The target is 2-hydroxychromene-2-carboxylate isomerase from Hyphomicrobiales.

Target sequence: MADKDPIAFYFDIFSPFAYLASHRIDAIAMRYGRTTDWRPVLVGITVLKVMGMKPLMTYPLKGPYLRRDAERLAQMWNVPFQFHGLKGHHSLNAMRAYVWLKQSDPALAKRFAQAMYRRLWVDNQDITQPEDVMVEAAKLGIDTTELRAAITSDAIKKALKDEVESAINKGVFGVPFVIADDEPFFGCDHLPMLEHWLEHGRWKTA

Starting nanobody, numbered sequentially along the chain: QVQLVESGGGLVQVGGSLRLSCVVSGSTLDLPIIGWYRQAPGKRREMVADILGDIEPDYAGSVKGRFTISRDNAKKTSYLQMNNVKPEDTGVYYCRLSVLGEYWGQGTQVTVSS

In silico complex, binder last:
Amino acid sequence: MADKDPIAFYFDIFSPFAYLASHRIDAIAMRYGRTTDWRPVLVGITVLKVMGMKPLMTYPLKGPYLRRDAERLAQMWNVPFQFHGLKGHHSLNAMRAYVWLKQSDPALAKRFAQAMYRRLWVDNQDITQPEDVMVEAAKLGIDTTELRAAITSDAIKKALKDEVESAINKGVFGVPFVIADDEPFFGCDHLPMLEHWLEHGRWKTA
Amino acid sequence: QVQLVESGGGLVQVGGSLRLSCVVSGSTLDLPIIGWYRQAPGKRREMVADILGDIEPDYAGSVKGRFTISRDNAKKTSYLQMNNVKPEDTGVYYCRLSVLGEYWGQGTQVTVSS
């Protein structure tokens, strides 16, 4: 059951669709006897710079559609969600914290990522400042003195850079992005295609 | 074809300054993941400085405060400003570009004389 590589789930806390997908991806993997590896990405300040693009939510016609789509998906999936326009914010400190936690306790790192997701997409609170991160980490019993030292350390800053570089070189252009057995899937709307792939190992059903 | 050409190496006295350039050709993308590495005689190639997107540049501990990496996307060029050089900075300096593949230049020699 655990002989195959983990399913890579590329995520960014600042993505509402990655938040939504985060509620389903582990259950999908478990159904097919697989595990997940949650890999951090900084879409707005790295991936989009590679592509010369702006965040999708900022485009005039597409942005309003995507906000509606996130809201209706949350309703269909029974996921708590309040979409509010947040400005001037980023997930850098949260993702540095995620990387540090994952090095010793991947399960705790996932709980931390989910706490940061809820803070942003349910409670509509900022996640940008180190104190925003420490508040949520403290609720999980994480040593915030150690965490604050970690997210300012050269080692953790480099570790996150390496993760993002790896994602870009595997062709990750946005989140949520899933790679299972070298097959890529972008977006919440491709989770059914992921399930088809995990079930059959091929695209043709006949 | 993506090609990287370093220049600006040479002889520099201890405490002096030198500016290395890396011109990237054969790519239409900005230089989102670009860095500088060096290899001293008899040693492995090591990271000196790199840039990833808008994240602050990362530096090896041995060069912090003395070296500065930058890029000019319009010119497809990365720079390494080397100040207050030390004998330990002697080596071949390579630029590295990581965009849908890993690309290296042929290197430029820096020799710090005492």
């Amino acid at each position: 059951m655990a002989d195959k590589d983990p399913i890579a789930f590329y995520f960014d806390i600042f993505s509402p669709f990655a938040y939504l997908a985060s509620h389903r991806i582990d259950a999908i993997a478990m159904r097919y006897g697989r595990t997940t590896d949650w890999r951090p990405v900084l879409v707005g300040i790295t991936v989009l710079k590679v592509m010369g693009m702006k965040p999708l939510m900022t485009y005039p016609l597409k942005g309003p559609y995507l906000r509606r789509d996130a809201e209706r998906l949350a309703q269909m999936w029974n996921v708590p969600f309040q979409f509010h326009g947040l400005k001037g914010h980023h997930s850098l400190n949260a993702m540095r914290a995620y990387v540090w936690l994952k090095q010793s306790d991947p399960a705790l790192a996932k709980r931390f990522a989910q706490a940061m997701y809820r803070r942003l997409w349910v409670d509509n609170q900022d996640i940008t400042q180190p104190e925003d991160v420490m508040v949520e980490a403290a609720k999980l019993g994480i040593d915030t003195t150690e965490l604050r030292a970690a997210i300012t350390s050269d080692a953790i800053k480099k570790a996150l850079k390496d993760e993002v570089e790896s994602a870009i070189n595997k062709g990750v252009f946005g989140v949520p992005f899933v790679i299972a057995d070298d097959e890529p899937f972008f977006g919440c709307d491709h989770l059914p295609m992921l399930e088809h792939w995990l079930e059959h190992g091929r695209w043709k059903t006949a | 074809q993506v090609q990287l050409v370093e220049s600006g190496g040479g002889l520099v006295q201890v405490g002096g300054s030198l500016r290395l350039s890396c011109v990237v050709s054969g790519s239409t993308l900005d230089l989102p993941i670009i860095g500088w590495y060096r290899q001293a005689p008899g040693k492995r190639r090591e990271m000196v400085a790199d840039i990833l997107g808008d994240i602050e540049p990362d530096y090896a501990g041995s060069v912090k405060g003395r070296f500065t990496i930058s890029r000019d996307n319009a010119k497809k060029t990365s720079y390494l400003q080397m100040n207050n050089v030390k004998p330990e900075d002697t080596g071949v300096y390579y630029c590295r570009l990581s965009v849908l593949g890993e690309y290296w230049g042929q290197g430029t020699q820096v020799t710090v004389s005492s």

All structures and binding effects described here are computed predictions rather than measurements.

## Position 54 in CDR2

Following D54->E, the nanobody is predicted to bind about as strongly as before. Binder D54 forms a backbone-to-backbone hydrogen bond with target I45 and lies against target K49 in a salt bridge. The longer glutamate keeps the hydrogen bond and adds packing against I45, but loses the salt bridge. These changes may offset each other, and the starting design remains the current lead.

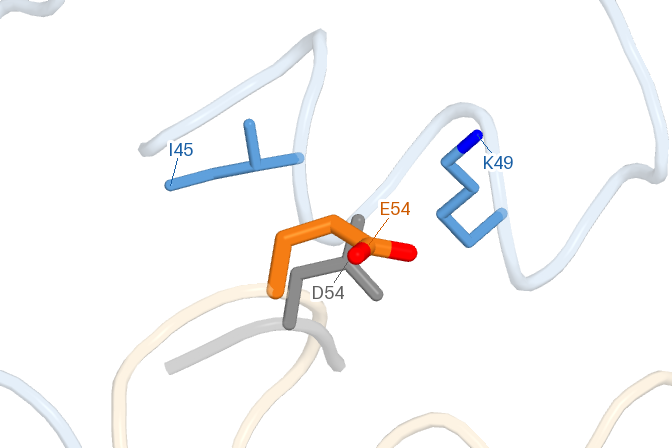
D54->E beside target I45 and K49, with the old side chain gray, the new one orange and target residues blue. In every panel, a dashed line is a polar contact in that particular model; some don't hold up in repeat predictions, and the text doesn't count them.

## Tyrosine at position 98

For the mutant carrying S98->Y, modelled association is disfavored relative to the current lead. This CDR3 serine hydrogen-bonds to target E165 and N169, a helical turn apart, and rests against E165. With tyrosine, no reliable binding arrangement emerges, which suggests too little room for a ring beside the helix.

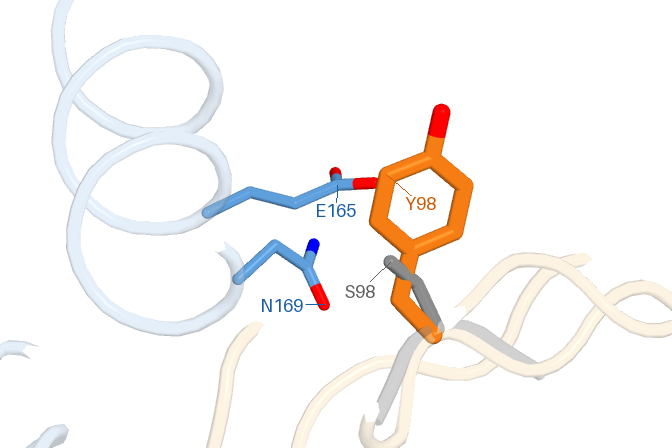
S98->Y laid onto the current lead's pose, with target E165 and N169.

## Aromatics at positions 33 and 57

I33->Y + P57->W leaves the nanobody a weaker binder in the predictions. I33 in CDR1 packs against target E165 and I168, while P57 in CDR2 only grazes target K161. The mutant cannot be placed on the target with confidence. Added bulk is a plausible cause, but either substitution could be responsible.

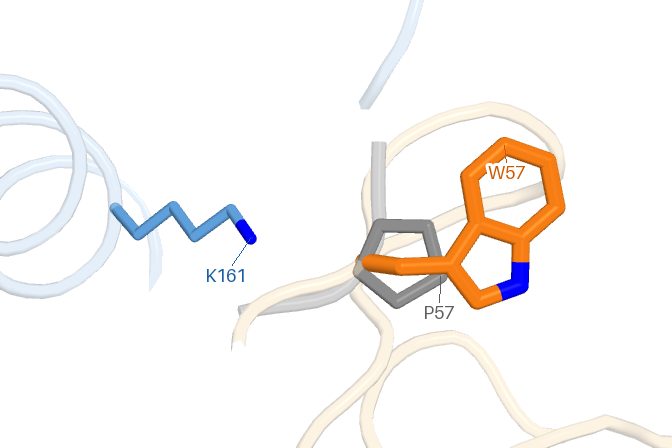
P57->W superimposed on the current lead's pose, near target K161.

## Positions 53 and 98

Following G53->E + S98->H, the nanobody is expected to bind more weakly. G53 in CDR2 lies at the edge of contact with target I45 and T46, and binder S98 hydrogen-bonds to target E165 and N169. The mutant's placement is uncertain. Both substitutions enlarge small residues, so crowding at either site is possible.

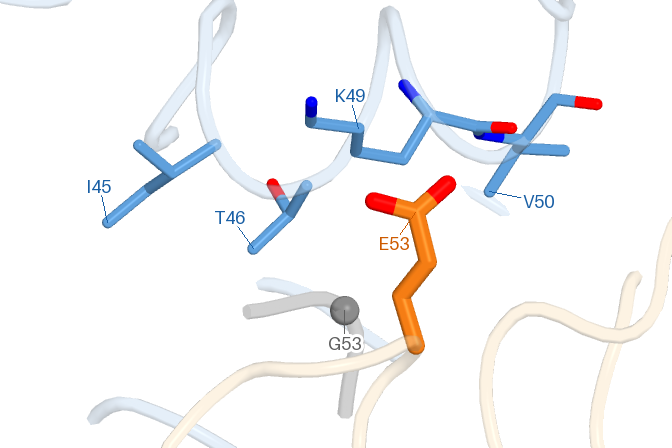
G53->E laid onto the current lead's pose, with target I45, T46, K49 and V50.

## Glutamate at position 98

With S98->E, computed association is less favorable than for the current lead. The serine that hydrogen-bonds to target E165 gives way to a longer side chain sharing E165's negative charge. No dependable pose results, so repulsion and crowding remain inferences, although size would also account for the tyrosine result.

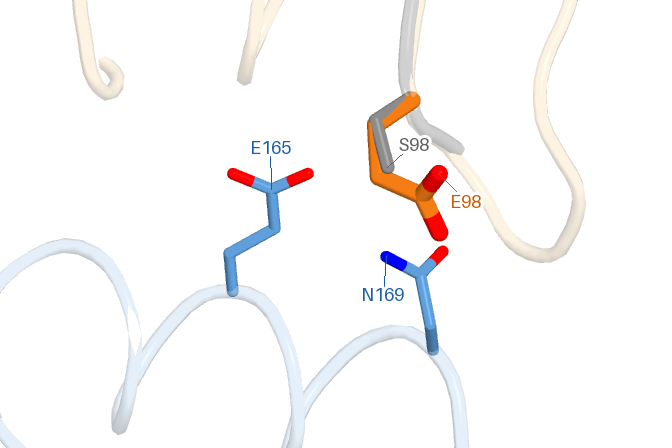
S98->E overlaid on the current lead's pose, beside target E165 and N169.

## Position 30 in CDR1

D30->Y makes the nanobody a stronger predicted binder. Binder D30 has no stable partner, whereas tyrosine packs against target K49. An aromatic face suits the hydrocarbon stem of lysine, which may explain the gain.

Contacts also change in CDR2. Binder D50 and E56 gain packing against target K161 and L92, respectively, and binder D58 takes over from E56 in the salt bridge to target K157. Binder L52 loses its packing against target K161, as does binder D54 against target K49. This mutant becomes the current lead.

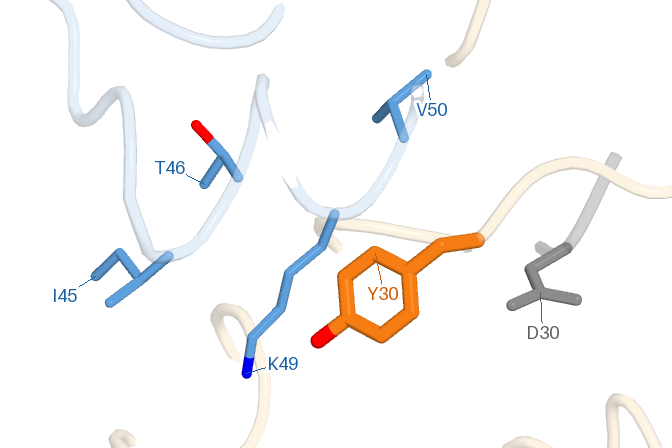
D30->Y with target I45, T46, K49 and V50.

## Glycine at position 98

Following S98->G, predicted binding is about as strong as before. In the current lead, binder S98 only packs against target E165, and glycine exchanges this for a backbone hydrogen bond to target N169. CDR1 also trades contacts, with Y30 moving from target K49 to G52. The serine side chain appears dispensable, but the substitution is not kept here.

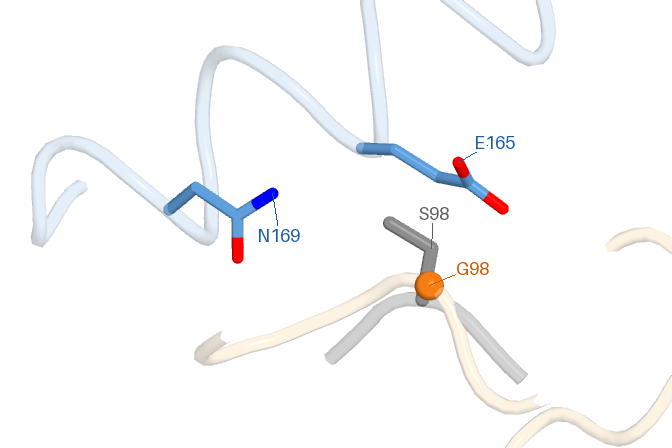
S98->G beside target E165 and N169.

## Glutamate at position 32

For the mutant carrying P32->E, modelled association is strongly disfavored relative to the current lead. P32 in CDR1 sits against target T46, V50 and I168, a largely nonpolar patch. The mutant has no well-defined pose. A likely reason is the cost of stripping water from a carboxylate where these neighbors offer no compensating charge.

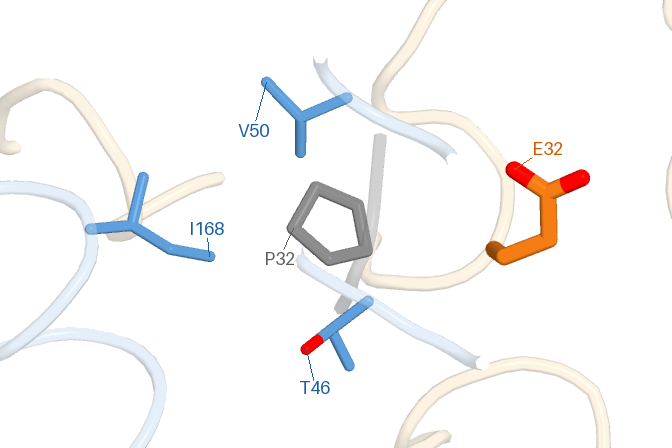
P32->E laid onto the current lead's pose, among target T46, V50 and I168.

## Positions 52 and 98

L52->F + S98->G leaves the nanobody a stronger binder by prediction. L52 in CDR2 only brushes target L42, I45, T46 and L92, whereas phenylalanine packs against target T46, K161, V164 and E165. Binder G98 again makes a backbone hydrogen bond to target N169.

The pose shifts: binder Y30 moves from target K49 to G52, binder I33 moves from target E165 to V50, and binder D54 gains a backbone hydrogen bond with target I45. Since S98->G alone is neutral, the ring probably drives the gain by filling space more fully, though glycine may help accommodate the shift. Both substitutions enter the current lead.

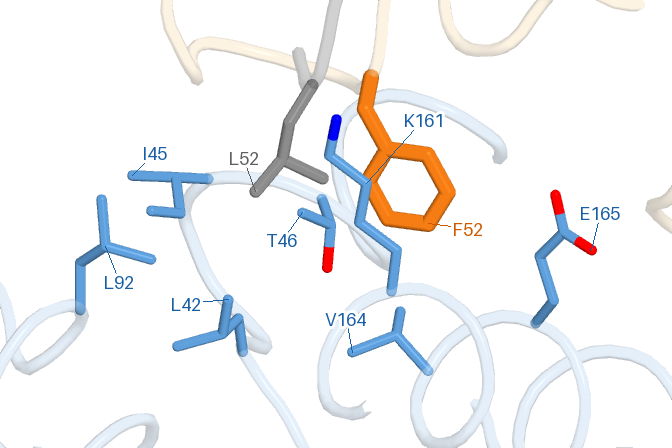
L52->F with target L42, I45, T46, L92, K161, V164 and E165.

## Alanine at position 32

Following P32->A, the nanobody is predicted to bind much more strongly. Alanine touches target K49 and V50 just as proline does, and binder Y30 gains packing against V50. That modest change does not explain so large an effect. Removing the proline ring may let CDR1 settle more favorably while keeping the position small and nonpolar. The substitution is carried forward.

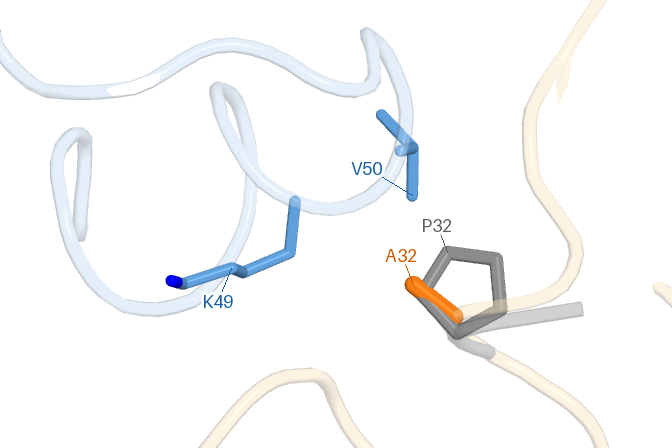
P32->A against target K49 and V50.

## Valine at position 33

With I33->V, computed association is far less favorable than for the current lead. Binder I33 packs against target V50, and valine keeps that contact while adding one with target E165. The contacts therefore do not account for the loss. Isoleucine's extra carbon may provide a closer fit that the shorter side chain cannot reproduce.

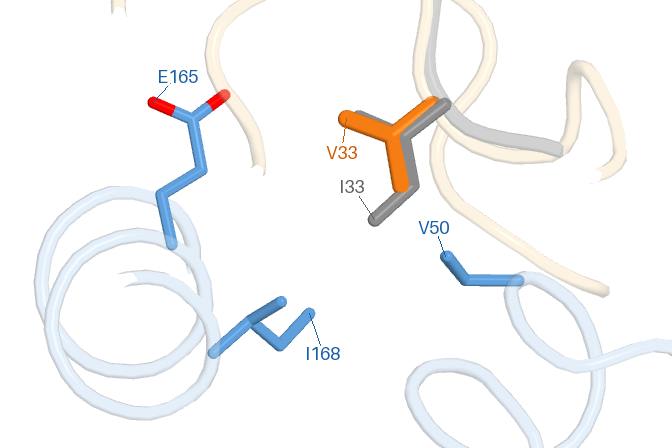
I33->V with target V50, E165 and I168.

## Positions 52 and 58

F52->H + D58->R leaves the nanobody a much weaker predicted binder. In the current lead, F52 lies against target T46, K161, V164 and E165, and binder D58 forms a salt bridge with K161. The mutant yields no trustworthy pose. Histidine is smaller and more polar than phenylalanine, and arginine would bring positive charge toward the lysine. Either could be costly, and their effects cannot be separated.

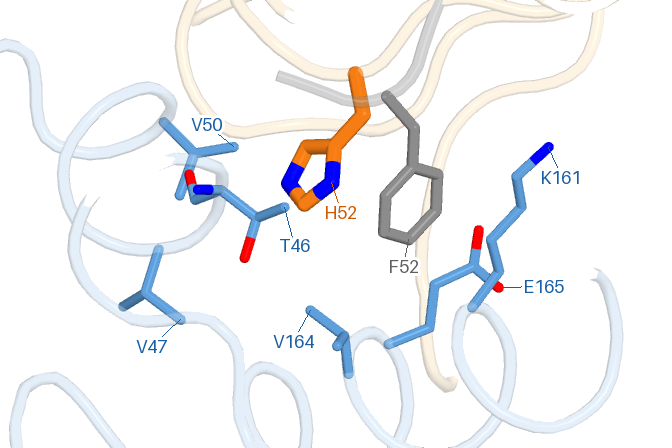
F52->H overlaid on the current lead's pose, with target T46, V47, V50, K161, V164 and E165.

## Glycine at position 30

Following Y30->G, the nanobody is expected to bind far more weakly. Binder Y30 spreads across target V50, M51 and G52 and shares a backbone hydrogen bond with V50. Glycine preserves the bond but loses the packing, and a new contact between binder I33 and target E165 does not compensate. This points to the value of the side chain, although added loop flexibility may also contribute.

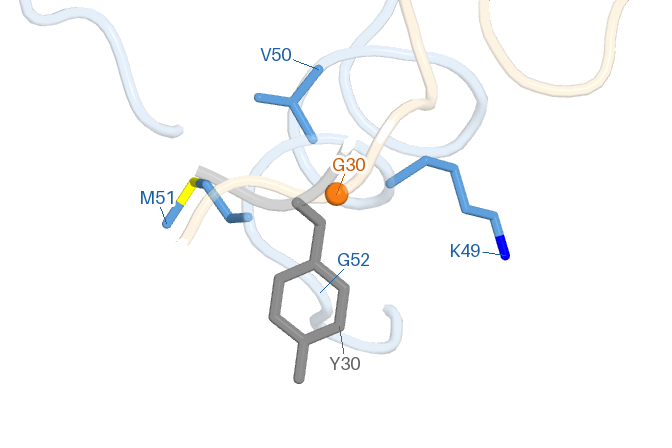
Y30->G beside target K49, V50, M51 and G52.

## Positions 30 and 53

For the mutant carrying Y30->N + G53->S, predicted association is disfavored relative to the current lead. Binder N30 retains the packing and backbone bond with target V50 and adds a hydrogen bond to the backbone of target K49, but no longer covers M51 or G52. Binder S53 gains packing against target I45, while binder F52 exchanges target E165 for L42. Lost aromatic coverage would fit the Y30->G result, but the serine may share responsibility.

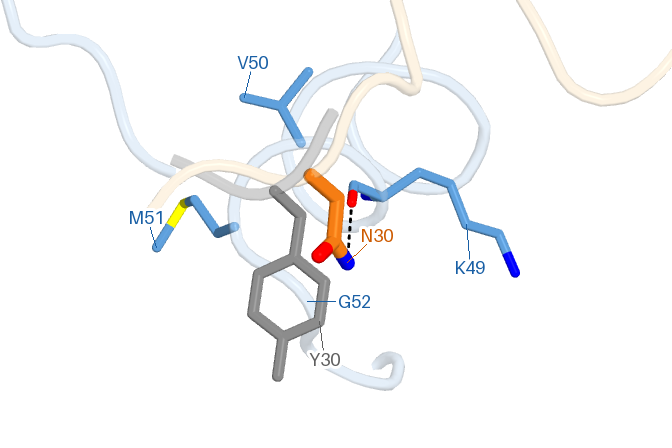
Y30->N with target K49, V50, M51 and G52.

## Position 55 in CDR2

I55->L makes the nanobody a far weaker binder in the predictions. Binder I55 packs against target T46 and L92, whereas leucine keeps L92 and touches target I45 in place of T46. The exchange alone hardly explains the size of the loss. Because the two residues are isomers, the result suggests that the position of the branch matters to the fit.

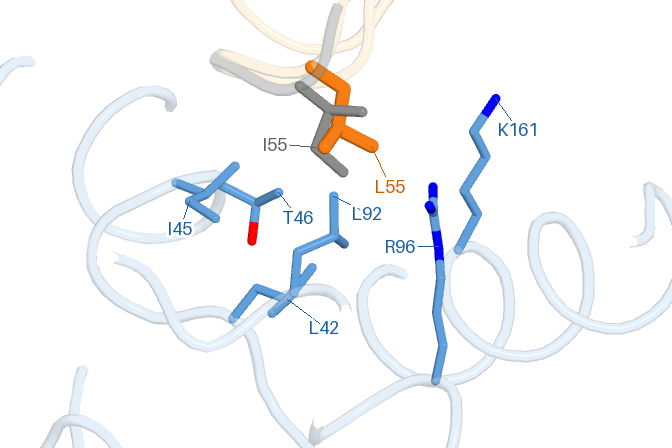
I55->L among target L42, I45, T46, L92, R96 and K161.

## The resulting design and what the target favors

The best design carries D30->Y + P32->A + L52->F + S98->G. It is predicted to bind far more strongly than the starting nanobody, and its interface is modelled with confidence.

Final sequence: QVQLVESGGGLVQVGGSLRLSCVVSGSTLYLAIIGWYRQAPGKRREMVADIFGDIEPDYAGSVKGRFTISRDNAKKTSYLQMNNVKPEDTGVYYCRLGVLGEYWGQGTQVTVSS

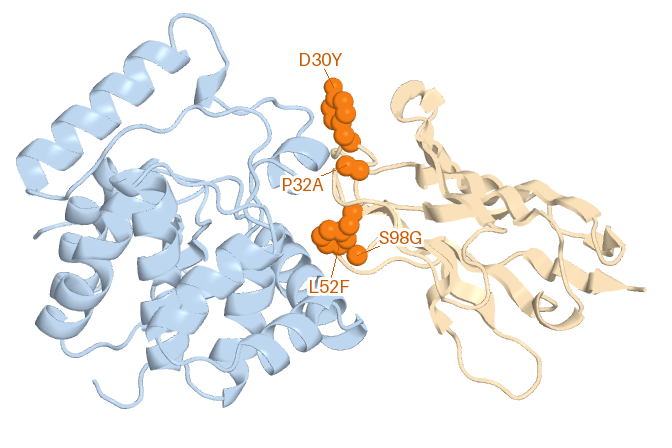
The final complex, with the target pale blue, the binder pale orange and the side chains that differ from the start as orange spheres.

The predictions favor a binder that fits closely against both the target's I45–G52 segment and its helical face from K161 to N169. In CDR1, they favor tyrosine at 30 to cover target V50, M51 and G52, a small alanine at 32, and isoleucine at 33 against target V50. In CDR2, they favor phenylalanine at 52 to span target T46 and the helix, and isoleucine at 55 against target T46 and L92. In CDR3, position 98 is best kept small, as glycine or serine, in a stretch whose backbone hydrogen-bonds to target N169.

Complementary charges accompany this packing: binder D54 pairs with target K49, binder D50 and D58 with target K161, and binder R96 with target E165. Their individual worth is less certain, and position 54 accepts glutamate with little predicted change.

The predictions disfavor bulky or acidic residues at binder position 98, glutamate at 32, and removal of the ring at 30. They also disfavor valine at 33 and leucine at 55, where even conservative replacements for isoleucine carry a large computed cost.